The target is a putative Se/S carrier protein-like domain-containing protein from Eubacteriales.

Target sequence: MFVSFKIGSVTNAQRGAKLLRNRGYKPIIHRIENPQPTDGCGYVIKLETGDEEKIYKILSQAGISVTGVERE

Starting design, a 74-residue minibinder: SPAREAREIEMVFRYLASSDDVEEQEMFIQFLRGLERELAGESSEEARAMRRLVRSLRRALEAVSEEARRRRAQ

Predicted structure:
Amino acid sequence: MFVSFKIGSVTNAQRGAKLLRNRGYKPIIHRIENPQPTDGCGYVIKLETGDEEKIYKILSQAGISVTGVERE
Amino acid sequence: SPAREAREIEMVFRYLASSDDVEEQEMFIQFLRGLERELAGESSEEARAMRRLVRSLRRALEAVSEEARRRRAQ
């Protein structure tokens, strides 16, 4: 299952993706298409995972604010 | 804002271009390729200017990444 973590800046998206790659995950980064007003200029870190709480915790503990989570 | 976004993309570019981390360089190259495609679908002058910047940075990072790859192979 793919999960997308919304991040508010490209700098934090890159930092977060690097942290996840260092832990063996295979994230990608892309810009949010057709963002809602609350998304701002937003990005997503997207990866296949069965444990989205673990990913959220990794990012938040590194000081990377996640503004939304979406499943596909 | 477009100006802030451009500044942050340039900052990430400078960080990656000064590193030997080919894997992170490649991930950001793919992000830039996707952004170029998205911007190509927009008609505003801001989108065109951003696309030109992003394309320039992508090409530069590809050259850096290719050189880093050659150094690792030696």

Every structure and every binding outcome described here was computed by a model that scores interfaces; nothing was measured in a laboratory.

The first variant carried the edit R4F, on helix 1 of the binder, and was compared with the starting design, which was the best design so far. The calculation disfavored it. R4 had made no steady contact with the target, and F4 managed only a glancing touch on the target's C41. A large aromatic ring was therefore added without finding much of a surface to cover, which may be why it was predicted to bind less well. The starting design was kept.

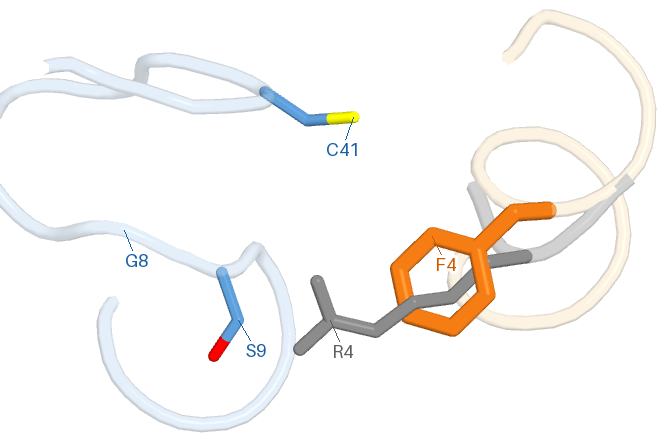
Close-up of R4F near the target's C41, S9 and G8, with the old side chain in gray, the new one in orange and the target's residues in blue. Only one of the repeated predictions is pictured each time, with dashes for its possible hydrogen bonds; some don't hold up in repeat predictions, and the text doesn't count them.

The next variant joined two edits, F28L/E42V, the first on helix 2 and the second in a loop. It was predicted to be strongly damaging. Before the change, the binder's F28 lay against the target's V10, while E42 had no steady partner. Afterwards the model could not settle on a reliable placement for the complex, so there were no new contacts to interpret. Leucine is greasy but lacks phenylalanine's flat ring, which may have mattered, though the pair does not show which edit did the harm. The starting design remained the best design so far.

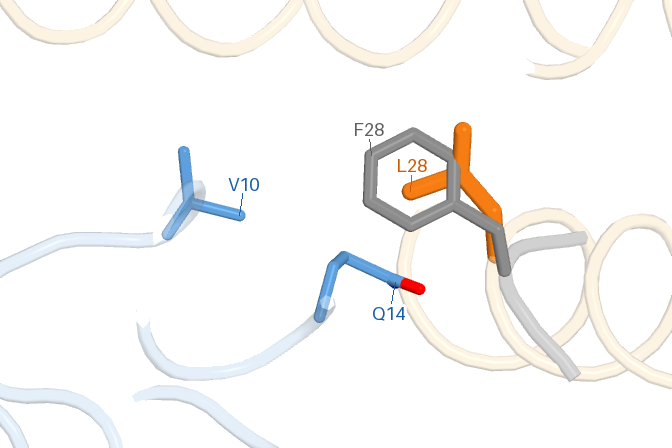
Close-up of F28L, with the target's V10 and Q14.

In Y15Q, the edit fell on helix 1, where the binder's Y15 hydrogen-bonded to the target's K18. This variant was predicted to be tolerated, ranking about level with the best design so far. Q15 made no steady contact with the target, so the bond to K18 was lost, while the binder's E23 moved against the target's R21. Losing one hydrogen bond at so little cost suggests that this bond contributed only modestly to the predicted binding. With no gain, the edit was not carried forward.

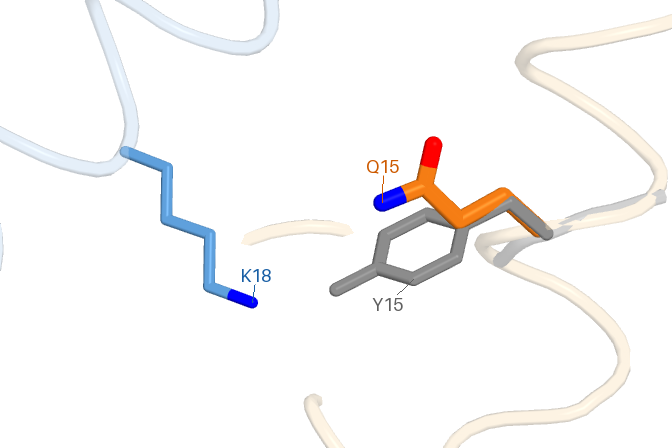
Close-up of Y15Q beside the target's K18.

E24V/E42Y paired an edit on helix 2 with one in the loop after it. The calculation disfavored the combination. The binder's E24 had held a salt bridge with the target's R21, a hydrogen bond to Q14 and contact with K18; V24 kept only the contact with K18. Y42 brushed the target's N34 and P35, and the binder's Y15 and L16 both closed on Q14. Those additions did not make up the difference, perhaps because valine has no charge to offer a basic patch. The two edits were not separated, and neither was kept.

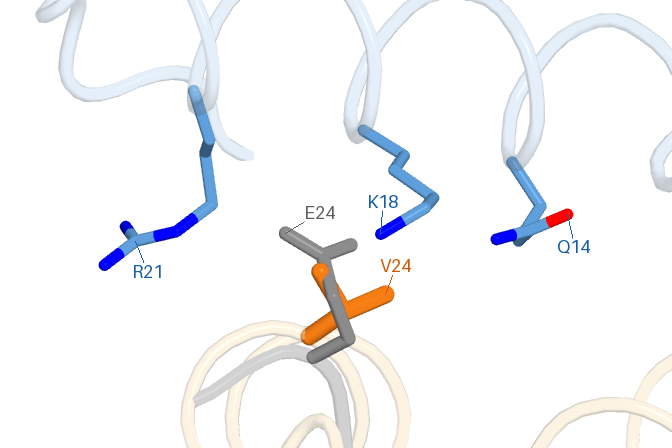
Close-up of E24V, with the target's R21, K18 and Q14.

F28P/F31M changed two aromatic residues on helix 2. It was predicted to be severely damaging. The binder's F28 had rested on the target's V10, and its F31 had covered V10, I29, H30 and Y43. The model found no dependable placement for the variant, so its contacts cannot be compared. Proline is well known to disrupt helices, which is one plausible cause, but the loss of F31 came at the same time and the blame cannot be divided. The starting design stood.

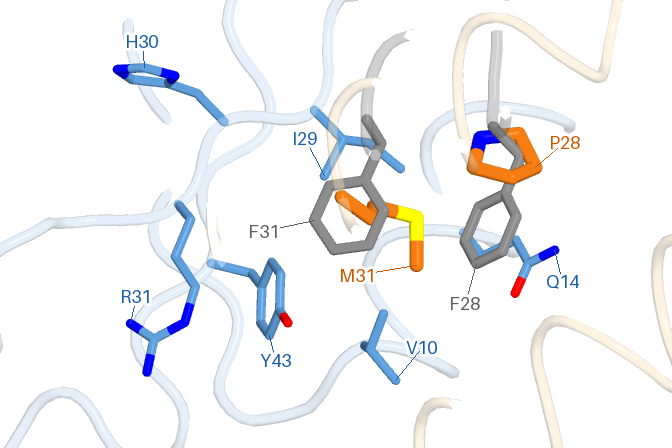
Close-up of F28P and F31M, with the target's V10, I29, H30, Y43, Q14 and R31.

E5D/E23V combined a shortened acid on helix 1 with a greasy replacement on helix 2. The variant was disfavored by the calculation. D5 kept the hydrogen bond and the contact with the target's Y43, but the salt bridge to R31 was gone. V23 sat more firmly on the target's R21 than E23 had, and the binder's L16 and M27 gained contacts with Q14 and I29, while E24 lost its hydrogen bond to Q14. Aspartate's shorter reach may explain the missing salt bridge, though the share of each edit in the result is unknown. Both were dropped.

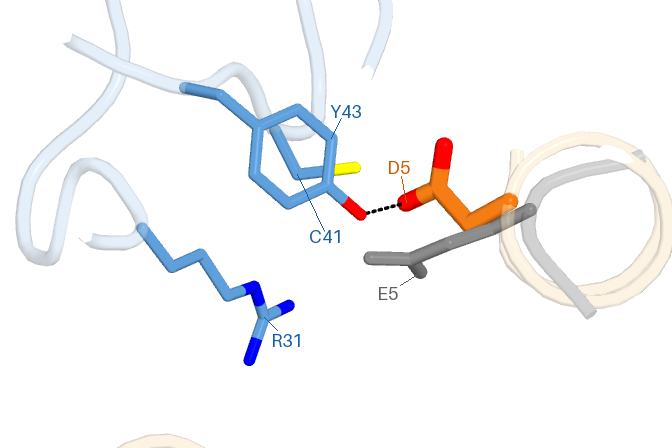
Close-up of E5D, with the target's R31, Y43 and C41.

E38Q replaced an acid with its uncharged counterpart on helix 2. The calculation favored it, and it became the best design so far. E38 had only grazed the target's R31, I32 and E33, whereas Q38 settled against E33. The binder's E23 also came into contact with the target's R21. Glutamine is nearly the same size as glutamate but has no negative charge, so the likely benefit was less repulsion from the target's own acid, E33. Later variants were all built on this design until another replaced it.

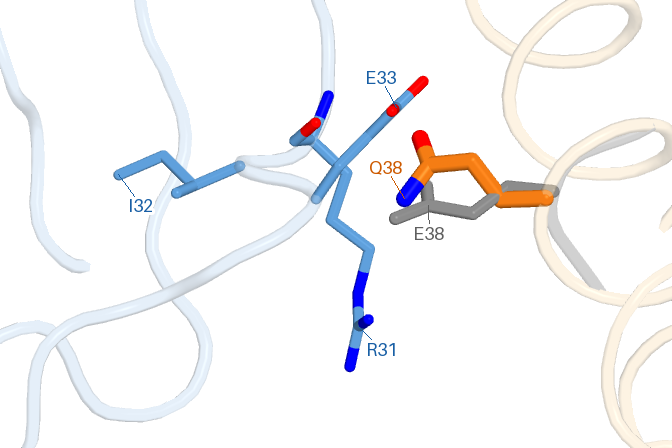
Close-up of E38Q, with the target's E33, R31 and I32.

Y15W returned to the position on helix 1 that faced the target's K18. It was predicted to make little difference. W15, like the glutamine tried there before, had no steady contact with the target, and the hydrogen bond to K18 disappeared. The binder's F28 picked up a contact with Q14. Two quite different side chains thus gave the same neutral result, which suggests that position 15 was permissive. The best design so far kept its tyrosine.

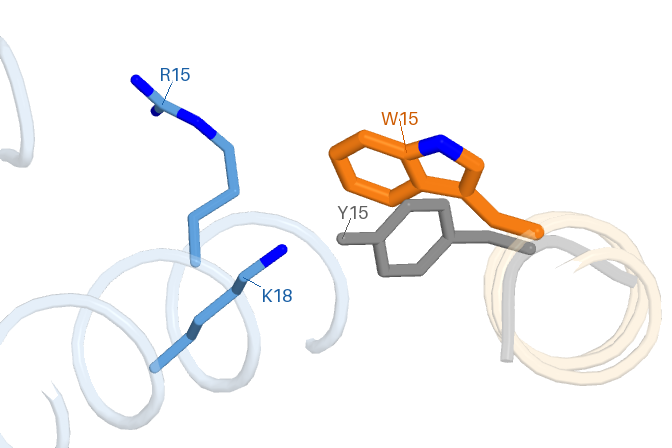
Close-up of Y15W, with the target's K18 and R15.

E23Q/F31I placed both of its edits on helix 2. The variant was predicted to be highly damaging. Q23 still touched the target's R21, as E23 had. The change at 31 was starker: F31 had spanned the target's V10, I29, H30, R31 and Y43, and I31 reached only I29. The binder's E8 and M27 also lost contacts, with T11 and P27. A smaller side chain without a ring probably left much of that surface uncovered, although no variant tested F31I alone. Neither edit was kept.

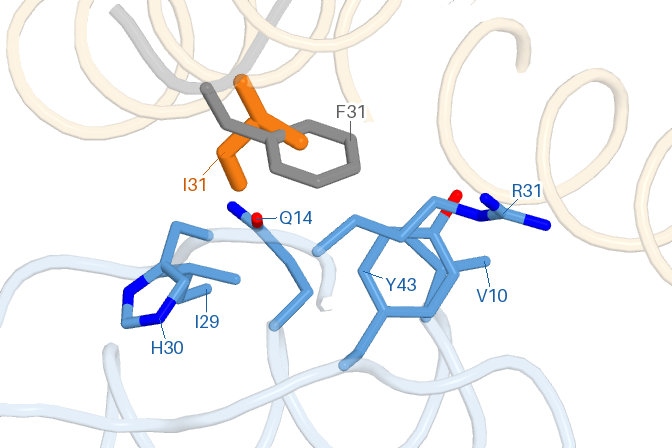
Close-up of F31I, with the target's I29, V10, H30, R31, Y43 and Q14.

V12L/E23V put one extra carbon on a helix 1 side chain and a valine on helix 2. The calculation disfavored the pair. V12 had touched the target's T11 and Q14; L12 kept Q14 but exchanged T11 for V10. V23 stayed on the target's R21, the binder's E8 shifted from T11 to V10, and F28 lost its hold on V10. The larger leucine may have crowded a snug spot, but the contacts do not settle which edit was at fault. The best design so far was unchanged.

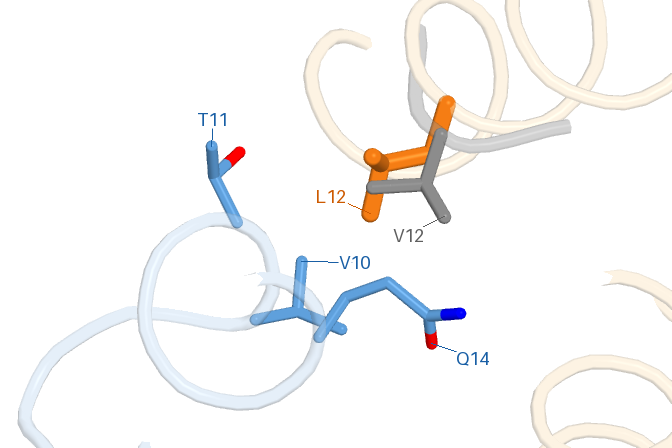
Close-up of V12L, with the target's V10, Q14 and T11.

S1V lay in the loop at the very start of the binder. It was predicted to be damaging. Neither S1 nor V1 had a steady contact with the target. Elsewhere, the binder's E8 and V12 both lost their contacts with the target's T11, but nothing in the model links that clearly to the edit, so the cause remains open. Serine stayed at position 1.

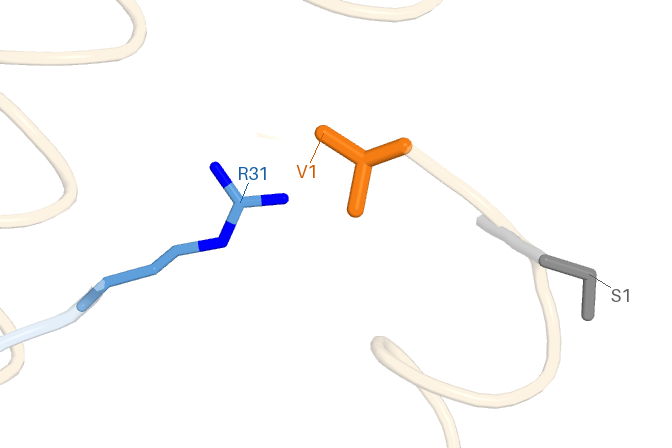
Close-up of S1V near the target's R31, with the old binder laid onto the variant's pose.

L16R exchanged a greasy side chain on helix 1 for a long, positively charged one. The calculation disfavored it heavily. Both L16 and R16 touched the target's Q14 only lightly, so the direct contact does not account for the drop. Around it, E8 lost T11, Y15 lost its hydrogen bond to K18 and E23 left R21, while the binder's F28 gained Q14 and E42 formed a salt bridge with the target's R31. A positive charge added near a basic stretch of the target may have contributed. L16 was retained.

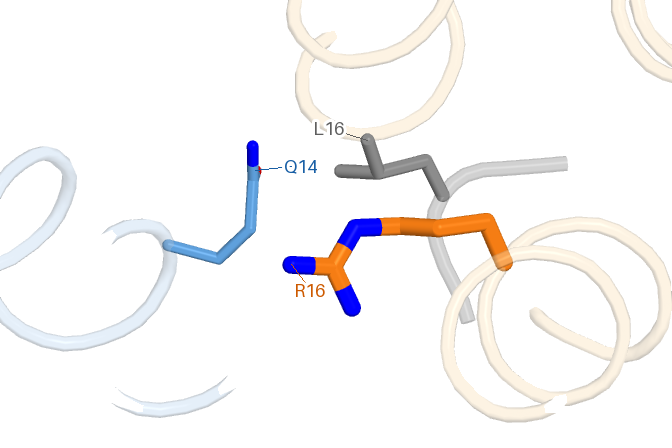
Close-up of L16R beside the target's Q14.

L35E introduced an acid on helix 2, where the binder's L35 rested on the target's R31. It was predicted to be damaging. E35 kept that contact and even formed a salt bridge with R31, yet the binder's E5 lost its contact with Y43 and Q38 came away from E33. R31 already had an acidic partner in E5, so a second one may have added little to offset those losses. The leucine stayed.

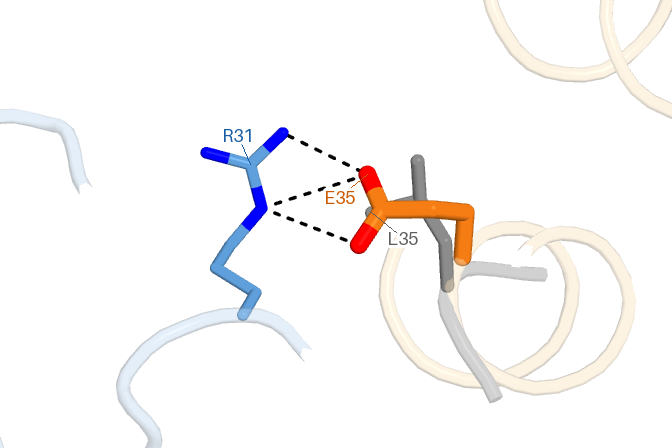
Close-up of L35E beside the target's R31.

E5Y replaced the helix 1 acid that bridged to the target's R31 and hydrogen-bonded to Y43. The variant was predicted to be severely damaging. Y5 still lay against both R31 and Y43, but the salt bridge and the hydrogen bond were lost. New contacts, from the binder's E24 to K18 and F28 to Q14, did not compensate. The likeliest reason is that tyrosine cannot supply the negative charge that R31 had been paired with. E5 was left in place.

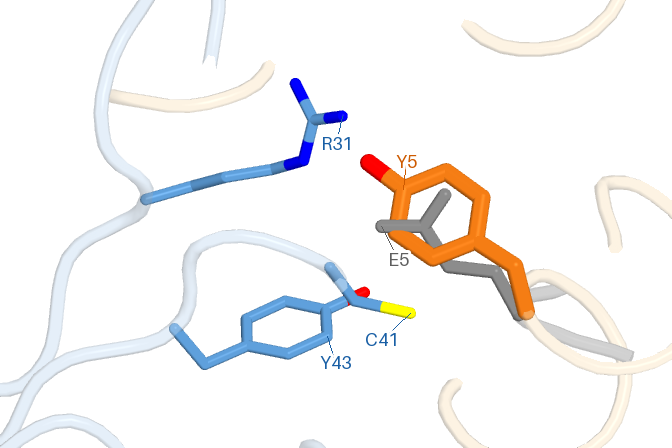
Close-up of E5Y, with the target's R31, Y43 and C41.

E8Y put a bulky aromatic ring on helix 1 in place of an acid. The calculation disfavored it. Y8 touched the target's T11 just as E8 had, so the listed contacts show no clear difference. The tyrosine is larger and uncharged, and either trait may have suited this spot less well. The best design so far still carried E38Q alone.

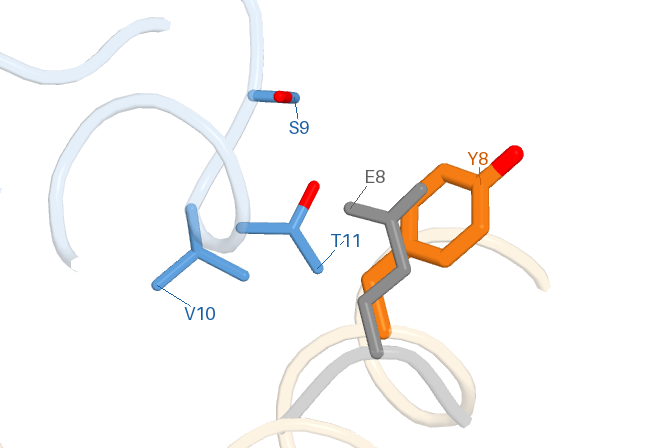
Close-up of E8Y, with the target's T11, V10 and S9.

M27H/G41R joined two edits on helix 2. The calculation favored the pair, and it became the new best design so far, carrying E38Q as well. M27 had lain against the target's A17, R21 and P27; H27 concentrated on R21, touching it and forming a hydrogen bond. G41 had reached nothing, while R41 formed a salt bridge with the target's E33. The binder's D21 also bridged to K18 and E24 closed on R21, although E23 lost R21 and F28 lost V10. Opposite charges meeting at E33 offer a sensible explanation, but the two edits were never tested apart.

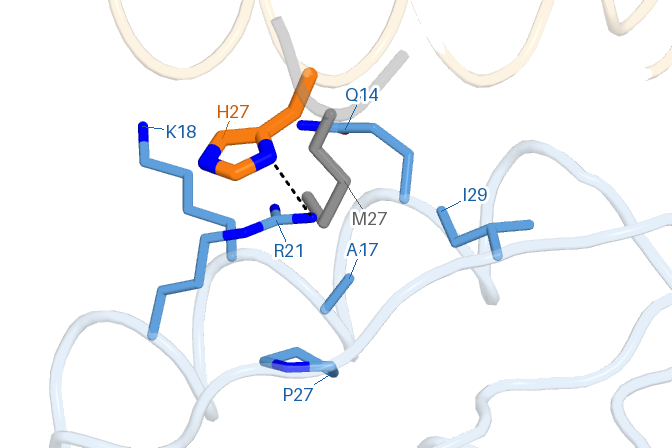
Close-up of M27H, with the target's R21, A17, P27, K18, Q14 and I29.

E8D shortened the helix 1 acid by one carbon. It was predicted to be tolerated, with no real change. In this background the side chain of E8 hydrogen-bonded to the backbone of the target's V10; D8 lost that bond and only skimmed S9, V10 and T11. Since the negative charge was preserved, charge may have mattered more here than the exact bond. The glutamate was kept.

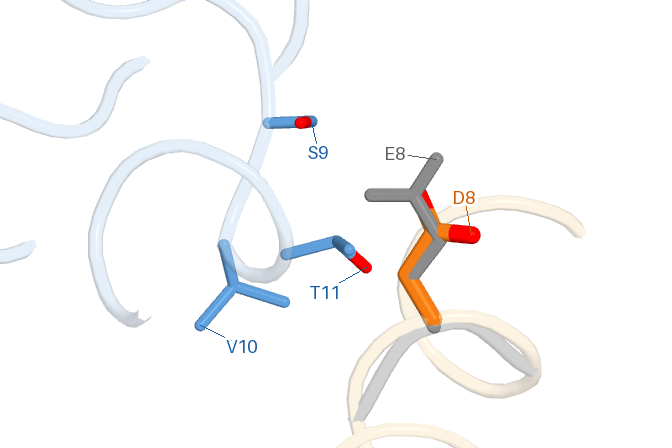
Close-up of E8D, with the target's V10, T11 and S9.

E24I/Q38M replaced two polar side chains on helix 2 with greasy ones. It was predicted to be very damaging. E24 had bridged to the target's R21 and touched K18, and Q38 had rested on R31 and E33. The model gave no trustworthy placement for the variant, so its new contacts are unknown. Removing the acid opposite R21 is a reasonable suspect, but the edits were made together. Neither was carried forward.

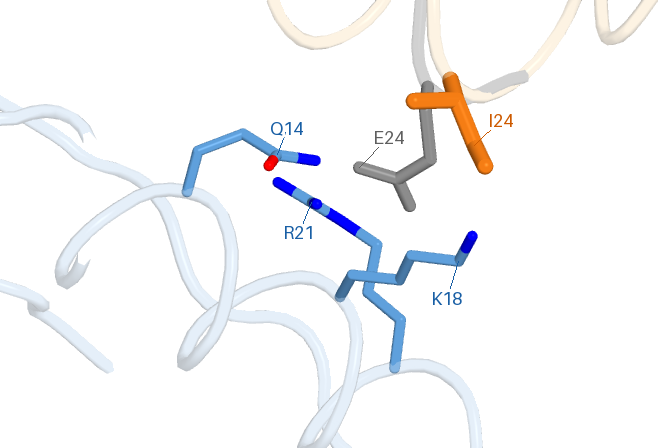
Close-up of E24I, with the target's R21, K18 and Q14 and the variant laid onto the earlier design's pose.

The overall best was therefore the design carrying M27H, E38Q and G41R, predicted to bind far better than the starting design.

Final design: SPAREAREIEMVFRYLASSDDVEEQEHFIQFLRGLERQLARESSEEARAMRRLVRSLRRALEAVSEEARRRRAQ

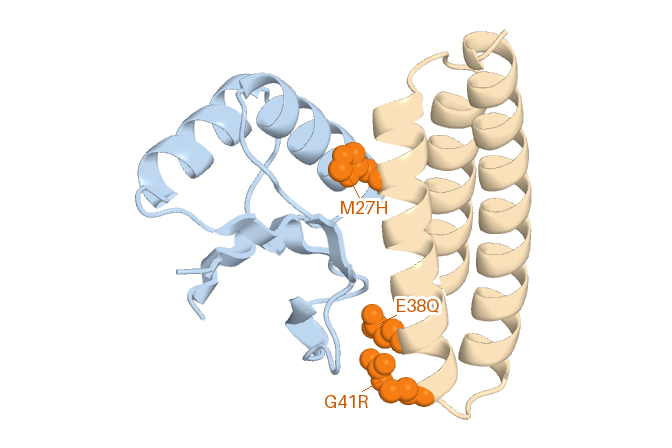
The whole final complex, with the target in pale blue, the binder in pale orange and the side chains that differ from the start as orange spheres.

What the predictions favored was a binder that answered the target's charges and covered its greasy strand surface. On helix 1, position 5 called for glutamate, which paired with the target's R31 and Y43; tyrosine there was strongly disfavored, and aspartate lost the salt bridge in a variant that also changed position 23. Position 8 accepted either acid but not tyrosine. Position 15 was forgiving, while position 16 did not suit arginine.

On helix 2, an acid at 24 matched the target's R21 and K18, and both variants that replaced it with a greasy residue fell, though each carried a second edit. Phenylalanine at 31 covered V10, I29, H30 and Y43, and every variant that lost it fared far worse, again always with a partner edit. Leucine suited position 35 better than glutamate did. Near the target's acidic E33, the predictions favored uncharged glutamine at 38 and, together with histidine at 27, arginine at 41.

The things to avoid were acids crowding E33, positive charge near K18 and R21, smaller side chains in place of the central aromatic, and bulk added where it found little to cover.